The target was a trafficking protein particle complex subunit from saccharomyceta. Its binding site comprised a helical stretch, a neighbouring strand and adjoining loops, and the starting design was a helical minibinder of 72 residues.

Target sequence: MSFYLAIIGTKDNAVYDLEFGTYRQGGDGKPKFSADMKQLCPFIVHSSLDIVEEMQWNTNVMHLKVIDKFYNYLISSYMTAGNIKFLLLHETRADDVIRQFFVDLYDLYVKTLMSPFYSVDQPITSAVFDQRVKMLAKKYL

Starting binder sequence: GPRALFLEVLRAIREAGPGDPEARKFVRVLRAIYRYYSRNYGDDDPEGVRAMRETTDALAREFQVHLREARQ

Computed backbone of the complex, before any changes:
Amino acid sequence: MSFYLAIIGTKDNAVYDLEFGTYRQGGDGKPKFSADMKQLCPFIVHSSLDIVEEMQWNTNVMHLKVIDKFYNYLISSYMTAGNIKFLLLHETRADDVIRQFFVDLYDLYVKTLMSPFYSVDQPITSAVFDQRVKMLAKKYL
Amino acid sequence: GPRALFLEVLRAIREAGPGDPEARKFVRVLRAIYRYYSRNYGDDDPEGVRAMRETTDALAREFQVHLREARQ
Repeated sequence: MSFYLAIIGTKDNAVYDLEFGTYRQGGDGKPKFSADMKQLCPFIVHSSLDIVEEMQWNTNVMHLKVIDKFYNYLISSYMTAGNIKFLLLHETRADDVIRQFFVDLYDLYVKTLMSPFYSVDQPITSAVFDQRVKMLAKKYL
Repeated sequence: GPRALFLEVLRAIREAGPGDPEARKFVRVLRAIYRYYSRNYGDDDPEGVRAMRETTDALAREFQVHLREARQ
């Protein structure tokens, strides 16, 4: 099972992304995307942003659940109060599992915002952040 | 330019999968590709057009995979 995570800034810019695979059911944590799918993931996820924007006008909840489908893939989303969006391209993970992942990811993101060396909408390049996101992916997905 | 390539690929999707229910999702992804390359490159920048073509070729290949799977 393959996943693509994107954290989208306030200007619809990607500040972080990660491709990974499941550790569950004998998985090794490595993504199985074809070369073409790997190239398309950012654009597939970005194509869903219009849907996220439409839904945020109609709800106050942060976890928007599955908001789009791209043939064999689902796109799940989480909207933060600061207009930062988390998008996860996945195959068949349950909404509650994805919600728990997003809630903990939000806590990591907030800690990054507390750093004096980071400003909103800048790329997140911290190796510690990347390692912790991978740990969360392993914990929940 | 990027607009001419966008229209070329849009026509190719429509011709390959007339009436296909997933075609509009592929067109939405094509639109995201077009917005990215138009925003980040000038219309006459040959590197921008080349990079866009590589990405739209990947999209066209994935659409053909989808069409083959739908026939089964």

All structures and binding differences were computed from predicted interfaces, not measured. Each variant was built on, and compared with, the best design so far, termed the baseline.

## Variant 1: V29D

Put simply, V29D was predicted to make the binder stick far less tightly. Val29, on binder helix 2, had rested against target Phe43, Ile44 and Phe70. The aspartate variant could not be placed reliably, probably because burying a charge among these nonpolar residues is costly.

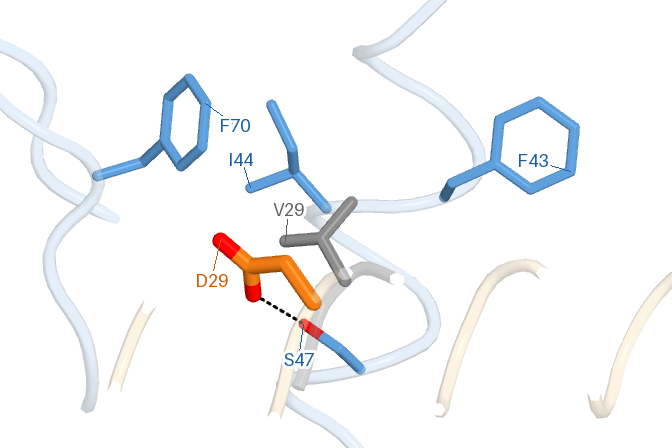
V29D, with the old side chain in gray, the new in orange, and target Phe43, Ile44, Ser47 and Phe70 in blue. Here and below, any dashes link polar atoms that lie close in one sampled model; a bond that most other predictions lack is treated as absent in the text.

## Variant 2: R39A and R61L

Relative to the baseline, R39A with R61L gave a much poorer predicted binder. Binder position 39 made no lasting contact either way. On helix 3, Arg61 had formed a salt bridge with target Asp36, whereas leucine held no stable contact. Contacts with target Ser47 and Gln39 also disappeared. The lost bridge plausibly contributed, although neither change was tested alone.

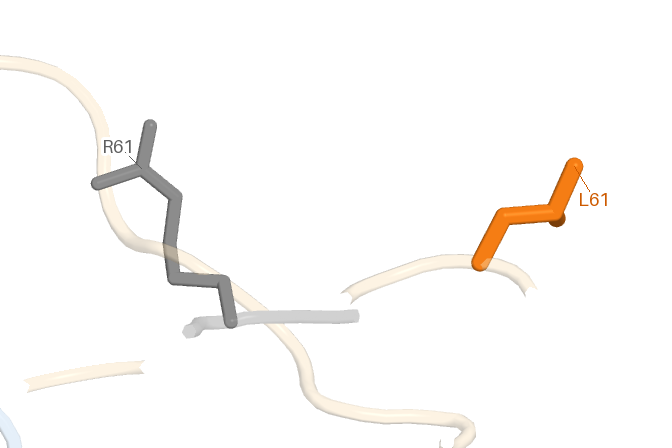
R61L, with the old binder overlaid on the new pose and no target residue near enough to draw.

## Variant 3: E47A

The model estimated that E47A left binding essentially unchanged. Neither glutamate nor alanine at this helix 3 position engaged the target consistently, and the change was not kept.

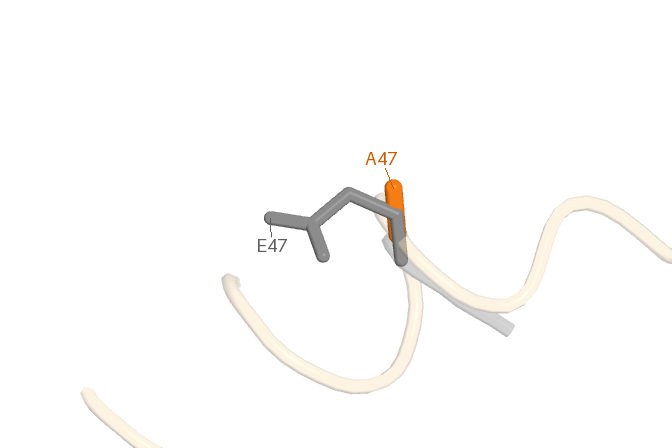
E47A, with no target residue close enough to show.

## Variant 4: V29M

Predicted engagement of the target waned sharply with V29M. Methionine retained target Ile44 and Phe70 but exchanged Phe43 for Leu40, while binder Phe26 parted from target Tyr71. Although nonpolar, the longer side chain apparently fitted this space less well than compact valine.

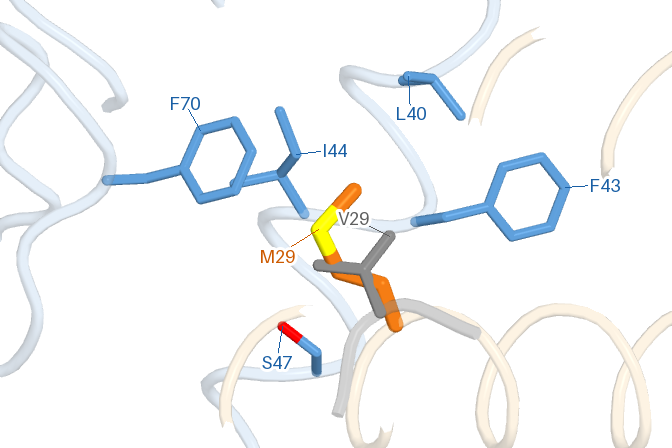
V29M among target Leu40, Phe43, Ile44, Ser47 and Phe70.

## Variant 5: K25A

In essence, K25A pushed predicted binding downward. Lys25, on binder helix 2, had lain against target Lys69 and Phe70 and hydrogen-bonded to the Lys69 backbone, whereas alanine only grazed both. Binder Phe26 also lost target Phe70 and Tyr71, and new contacts from binder Glu22, Leu59 and Phe63 seemingly did not compensate.

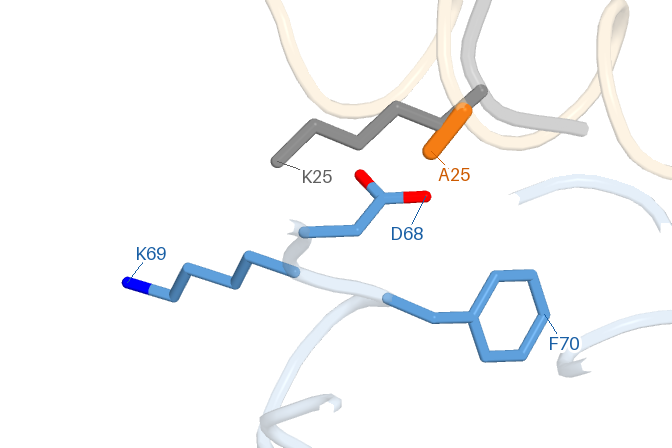
K25A beside target Asp68, Lys69 and Phe70.

## Variant 6: F26M and R28P

With F26M and R28P, the complex was expected to be far less stable. On binder helix 2, Phe26 had nestled against target Phe70 and Tyr71, and Arg28 had formed a salt bridge with target Asp68. Methionine merely brushed target Leu40 and Tyr71, proline scarcely reached Ser47, and the binder shifted. Lost aromatic packing, lost charge pairing and helix distortion by proline could each have contributed.

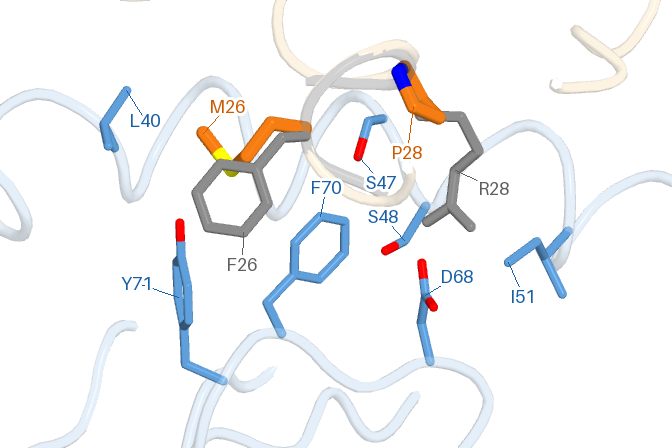
F26M and R28P with target Leu40, Ser47, Ser48, Ile51, Asp68, Phe70 and Tyr71.

## Variant 7: E22H

E22H was predicted to leave the binder sticking much as before. Both side chains at this helix 2 position only skimmed target Tyr71, suggesting a peripheral role. The starting design remained the baseline.

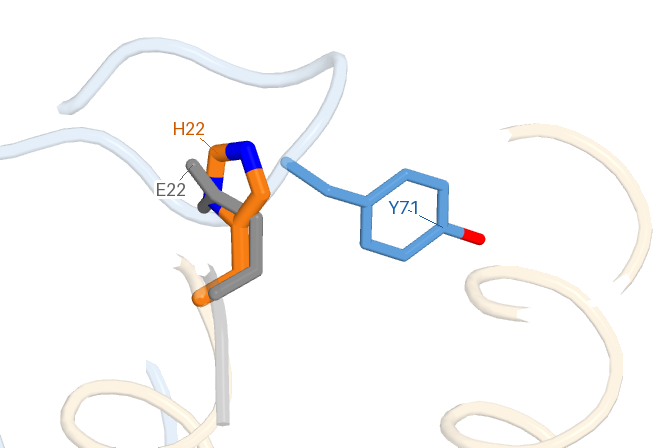
E22H near target Tyr71.

## Variant 8: V9T and H66Y

Compared with the baseline, V9T with H66Y gave a better predicted binder. Position 9, on binder helix 1, had no persistent target contact before or after. On helix 3, Tyr66 settled against target Tyr71, which histidine had hardly reached. The larger ring may have helped, but the two changes were not separated. Both were carried forward.

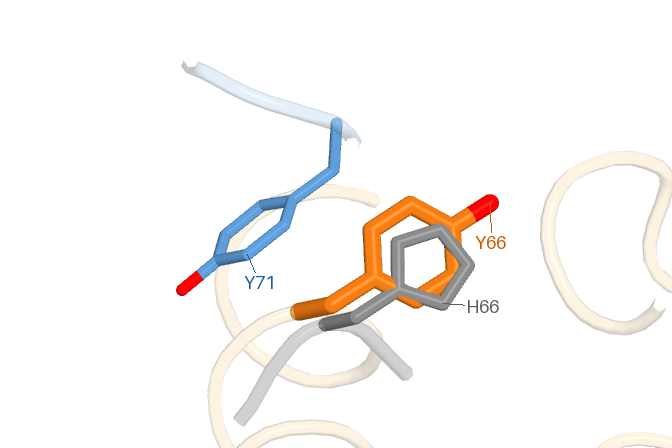
H66Y next to target Tyr71.

## Variant 9: V29A and Y36R

The model estimated that V29A with Y36R greatly diminished binding. Alanine made only glancing contact with target Phe43, Ile44, Ser47 and Phe70. Binder Arg36 still met target Phe43, as tyrosine had, but binder Tyr37 no longer did. Underfilling the nonpolar patch and replacing a ring with a charge were both plausible causes.

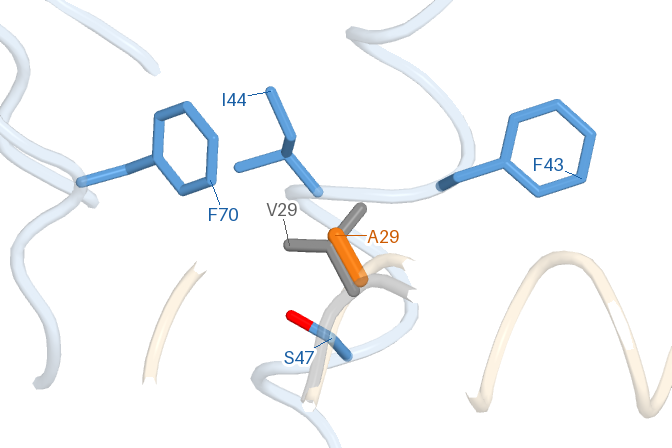
V29A facing target Phe43, Ile44, Ser47 and Phe70.

## Variant 10: L59G

Modelled engagement of the target fell steeply with L59G. Leu59, on binder helix 3, had pressed against target Leu40, and no dependable binding arrangement emerged without it. Glycine probably both removed hydrophobic packing and loosened the helix.

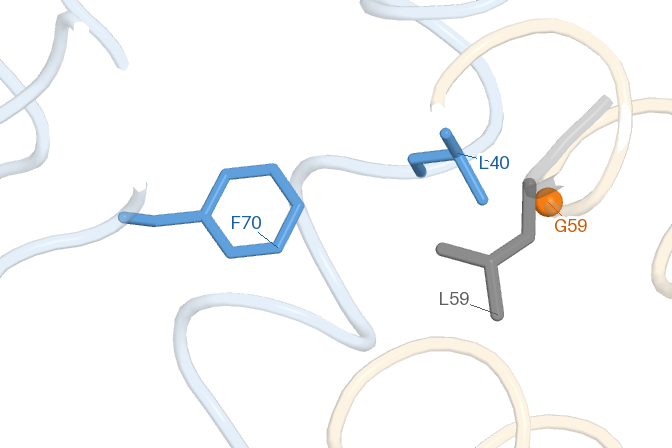
L59G overlaid on the earlier design's pose, with target Leu40 and Phe70.

## Variant 11: F26Y

F26Y pushed predicted binding far downward. Binder Phe26 had contacted target Phe70 and Tyr71, but the tyrosine variant could not be positioned with confidence. This aromatic cluster may have offered the added hydroxyl neither room nor a hydrogen-bonding partner.

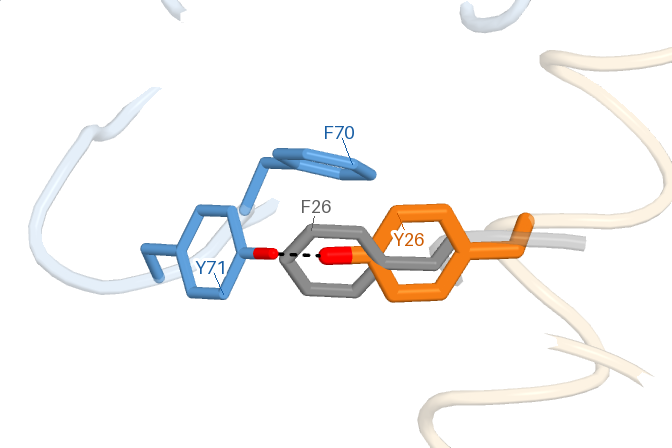
F26Y beside target Phe70 and Tyr71.

## Variant 12: R61I

Once the binder acquired R61I, the complex was expected to be less stable. Isoleucine touched target Asp36 but could not reproduce arginine's salt bridge. Together with the earlier leucine variant, this suggested that a positive charge suited the position better than nonpolar bulk.

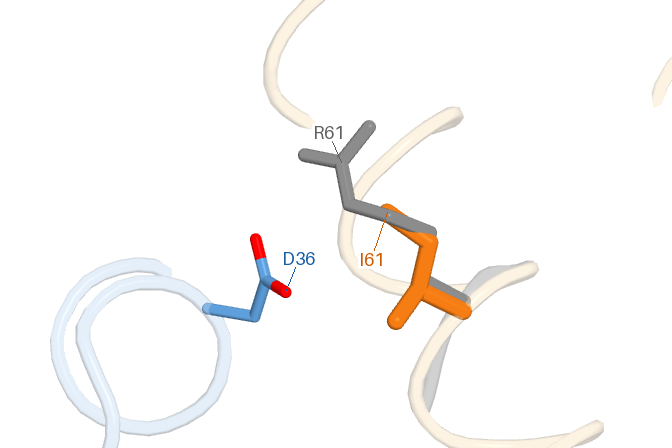
R61I opposite target Asp36.

## Variant 13: A58L

In short, A58L was predicted to make the binder hold on much less tightly. Ala58, on binder helix 3, had sat against target Asp36 and Leu40, whereas leucine met Asp36 and Gln39. Binder Glu62 lost its packing with target Met37 and Tyr71, and binder Glu69 its hydrogen bond to target Asn72. The extra bulk probably kept the helix from seating closely.

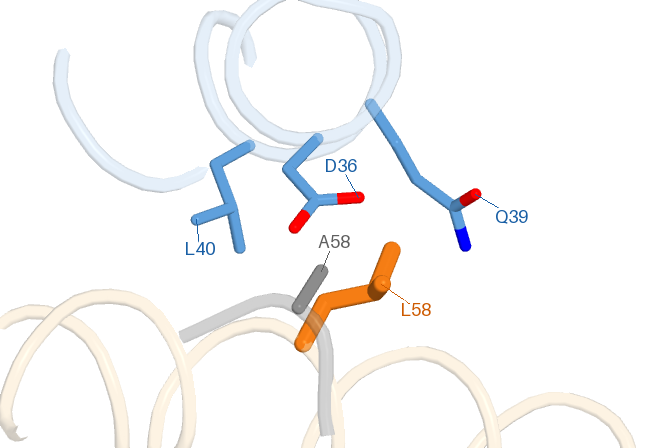
A58L with target Asp36, Gln39 and Leu40.

## Variant 14: D44N and Y66H

Relative to the baseline, D44N with Y66H gave a roughly equivalent predicted binder. Binder loop position 44 formed no regular contact in either form, and the restored His66 now lay against target Tyr71, as tyrosine had. This cast doubt on tyrosine alone explaining the gain in variant 8. Neither change was retained.

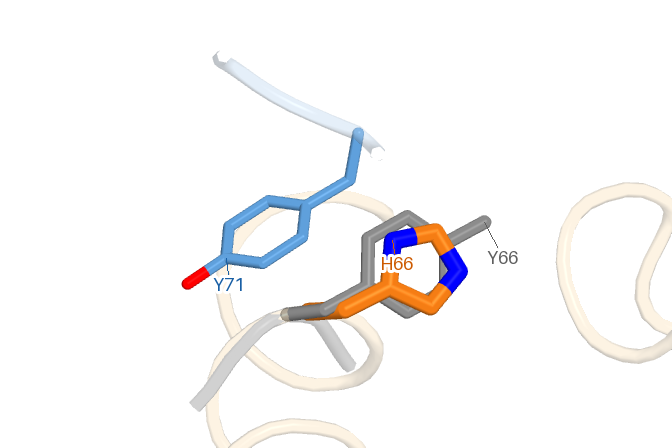
Y66H alongside target Tyr71.

## Variant 15: E62I

The model estimated that E62I boosted binding. Glu62, on binder helix 3, had hydrogen-bonded to target Tyr71 but placed a negative charge near target Asp36. Isoleucine kept the packing against target Met37, Leu40 and Tyr71 and added Asp36. Binder Glu69 moved its hydrogen bond from target Asn72 to Tyr71, which binder Phe26 ceased to contact. Relief of repulsion and a better nonpolar match likely outweighed the losses, and E62I joined the baseline.

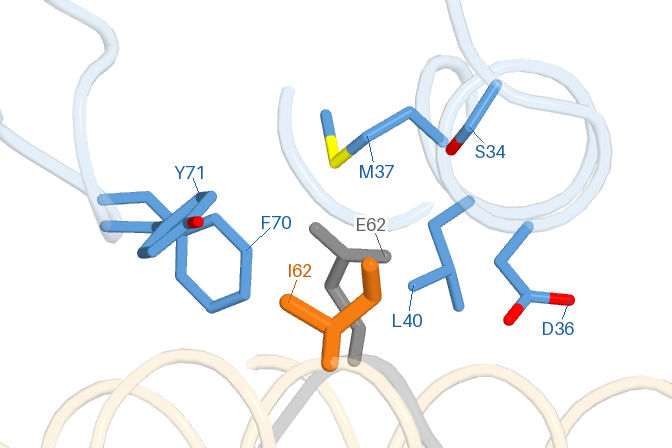
E62I amid target Ser34, Asp36, Met37, Leu40, Phe70 and Tyr71.

## Variant 16: I62Y and E69I

Computed engagement of the target waned markedly with I62Y and E69I. Tyrosine kept the partners of binder Ile62 and added a hydrogen bond to target Ser34. Binder Ile69 still touched target Tyr71 but lacked glutamate's hydrogen bond, and binder Arg61 lost its packing against target Asp36. Crowding by tyrosine, the missing bond or both may have been responsible.

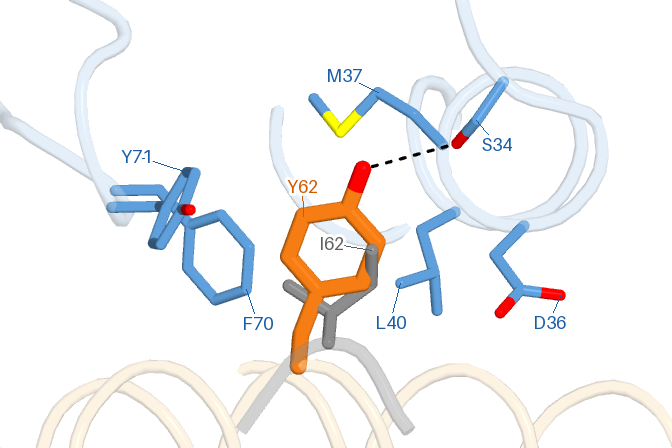
I62Y with target Ser34, Asp36, Met37, Leu40, Phe70 and Tyr71.

## Variant 17: A32Q

A32Q moved predicted binding in neither direction appreciably. Ala32, on binder helix 2, had contacted target Ser47, and glutamine reached Phe43 and His46 as well. The contacts did not explain why this wider reach brought no gain, and the change was not adopted.

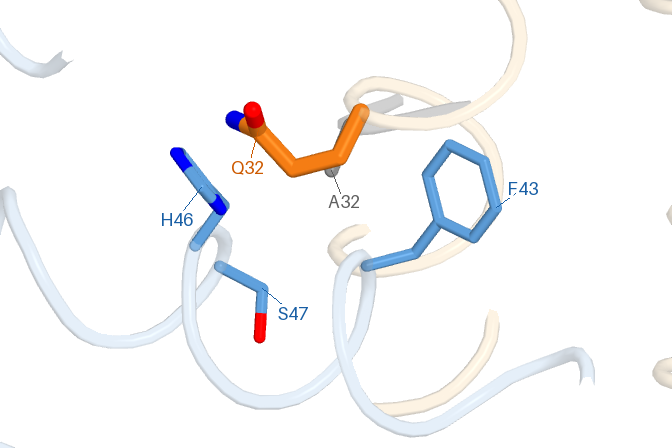
A32Q near target Phe43, His46 and Ser47.

## Final design and target preferences

The best design was variant 15, which carried V9T, H66Y and E62I. It was predicted to bind far better than the starting design, and its interface was modelled with confidence.

Final binder sequence: GPRALFLETLRAIREAGPGDPEARKFVRVLRAIYRYYSRNYGDDDPEGVRAMRETTDALARIFQVYLREARQ

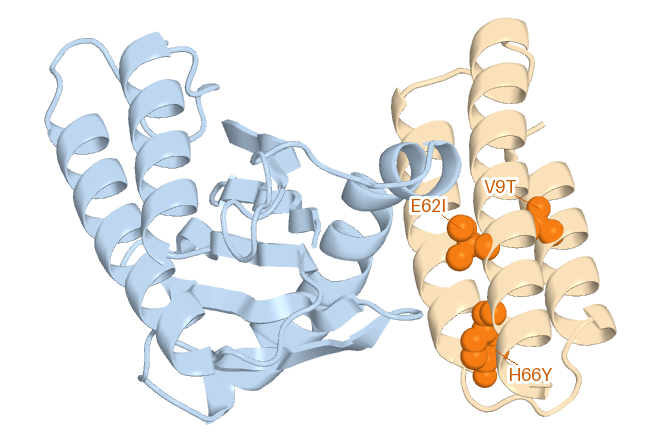
The final complex, with the target in pale blue, the binder in pale orange and side chains differing from the start as orange spheres.

The predictions favored a closely fitted nonpolar core, supplied by binder helices 2 and 3, over target Leu40, Phe43, Ile44 and Phe70. On the binder, this meant an unsubstituted aromatic ring at Phe26, a compact branched side chain at Val29, a small one at Ala58, and aliphatic bulk at Leu59 and Ile62. Binder Ile33, Tyr36 and Tyr37 also covered target Phe43, though none was changed alone.

Around this core, the predictions favored polar partners: binder Lys25 for the target Lys69 backbone, and binder Arg61 for target Asp36. Support for binder Arg28 and Glu69, facing target Asp68 and Tyr71 respectively, came only from paired changes, while binder positions 22, 32 and 47 tolerated the substitutions tried. The features to avoid in the binder, as modelled, were charge or a size mismatch at position 29, a hydroxyl at 26, bulk at 58, glycine at 59, a negative charge at 62, and probably proline within helix 2.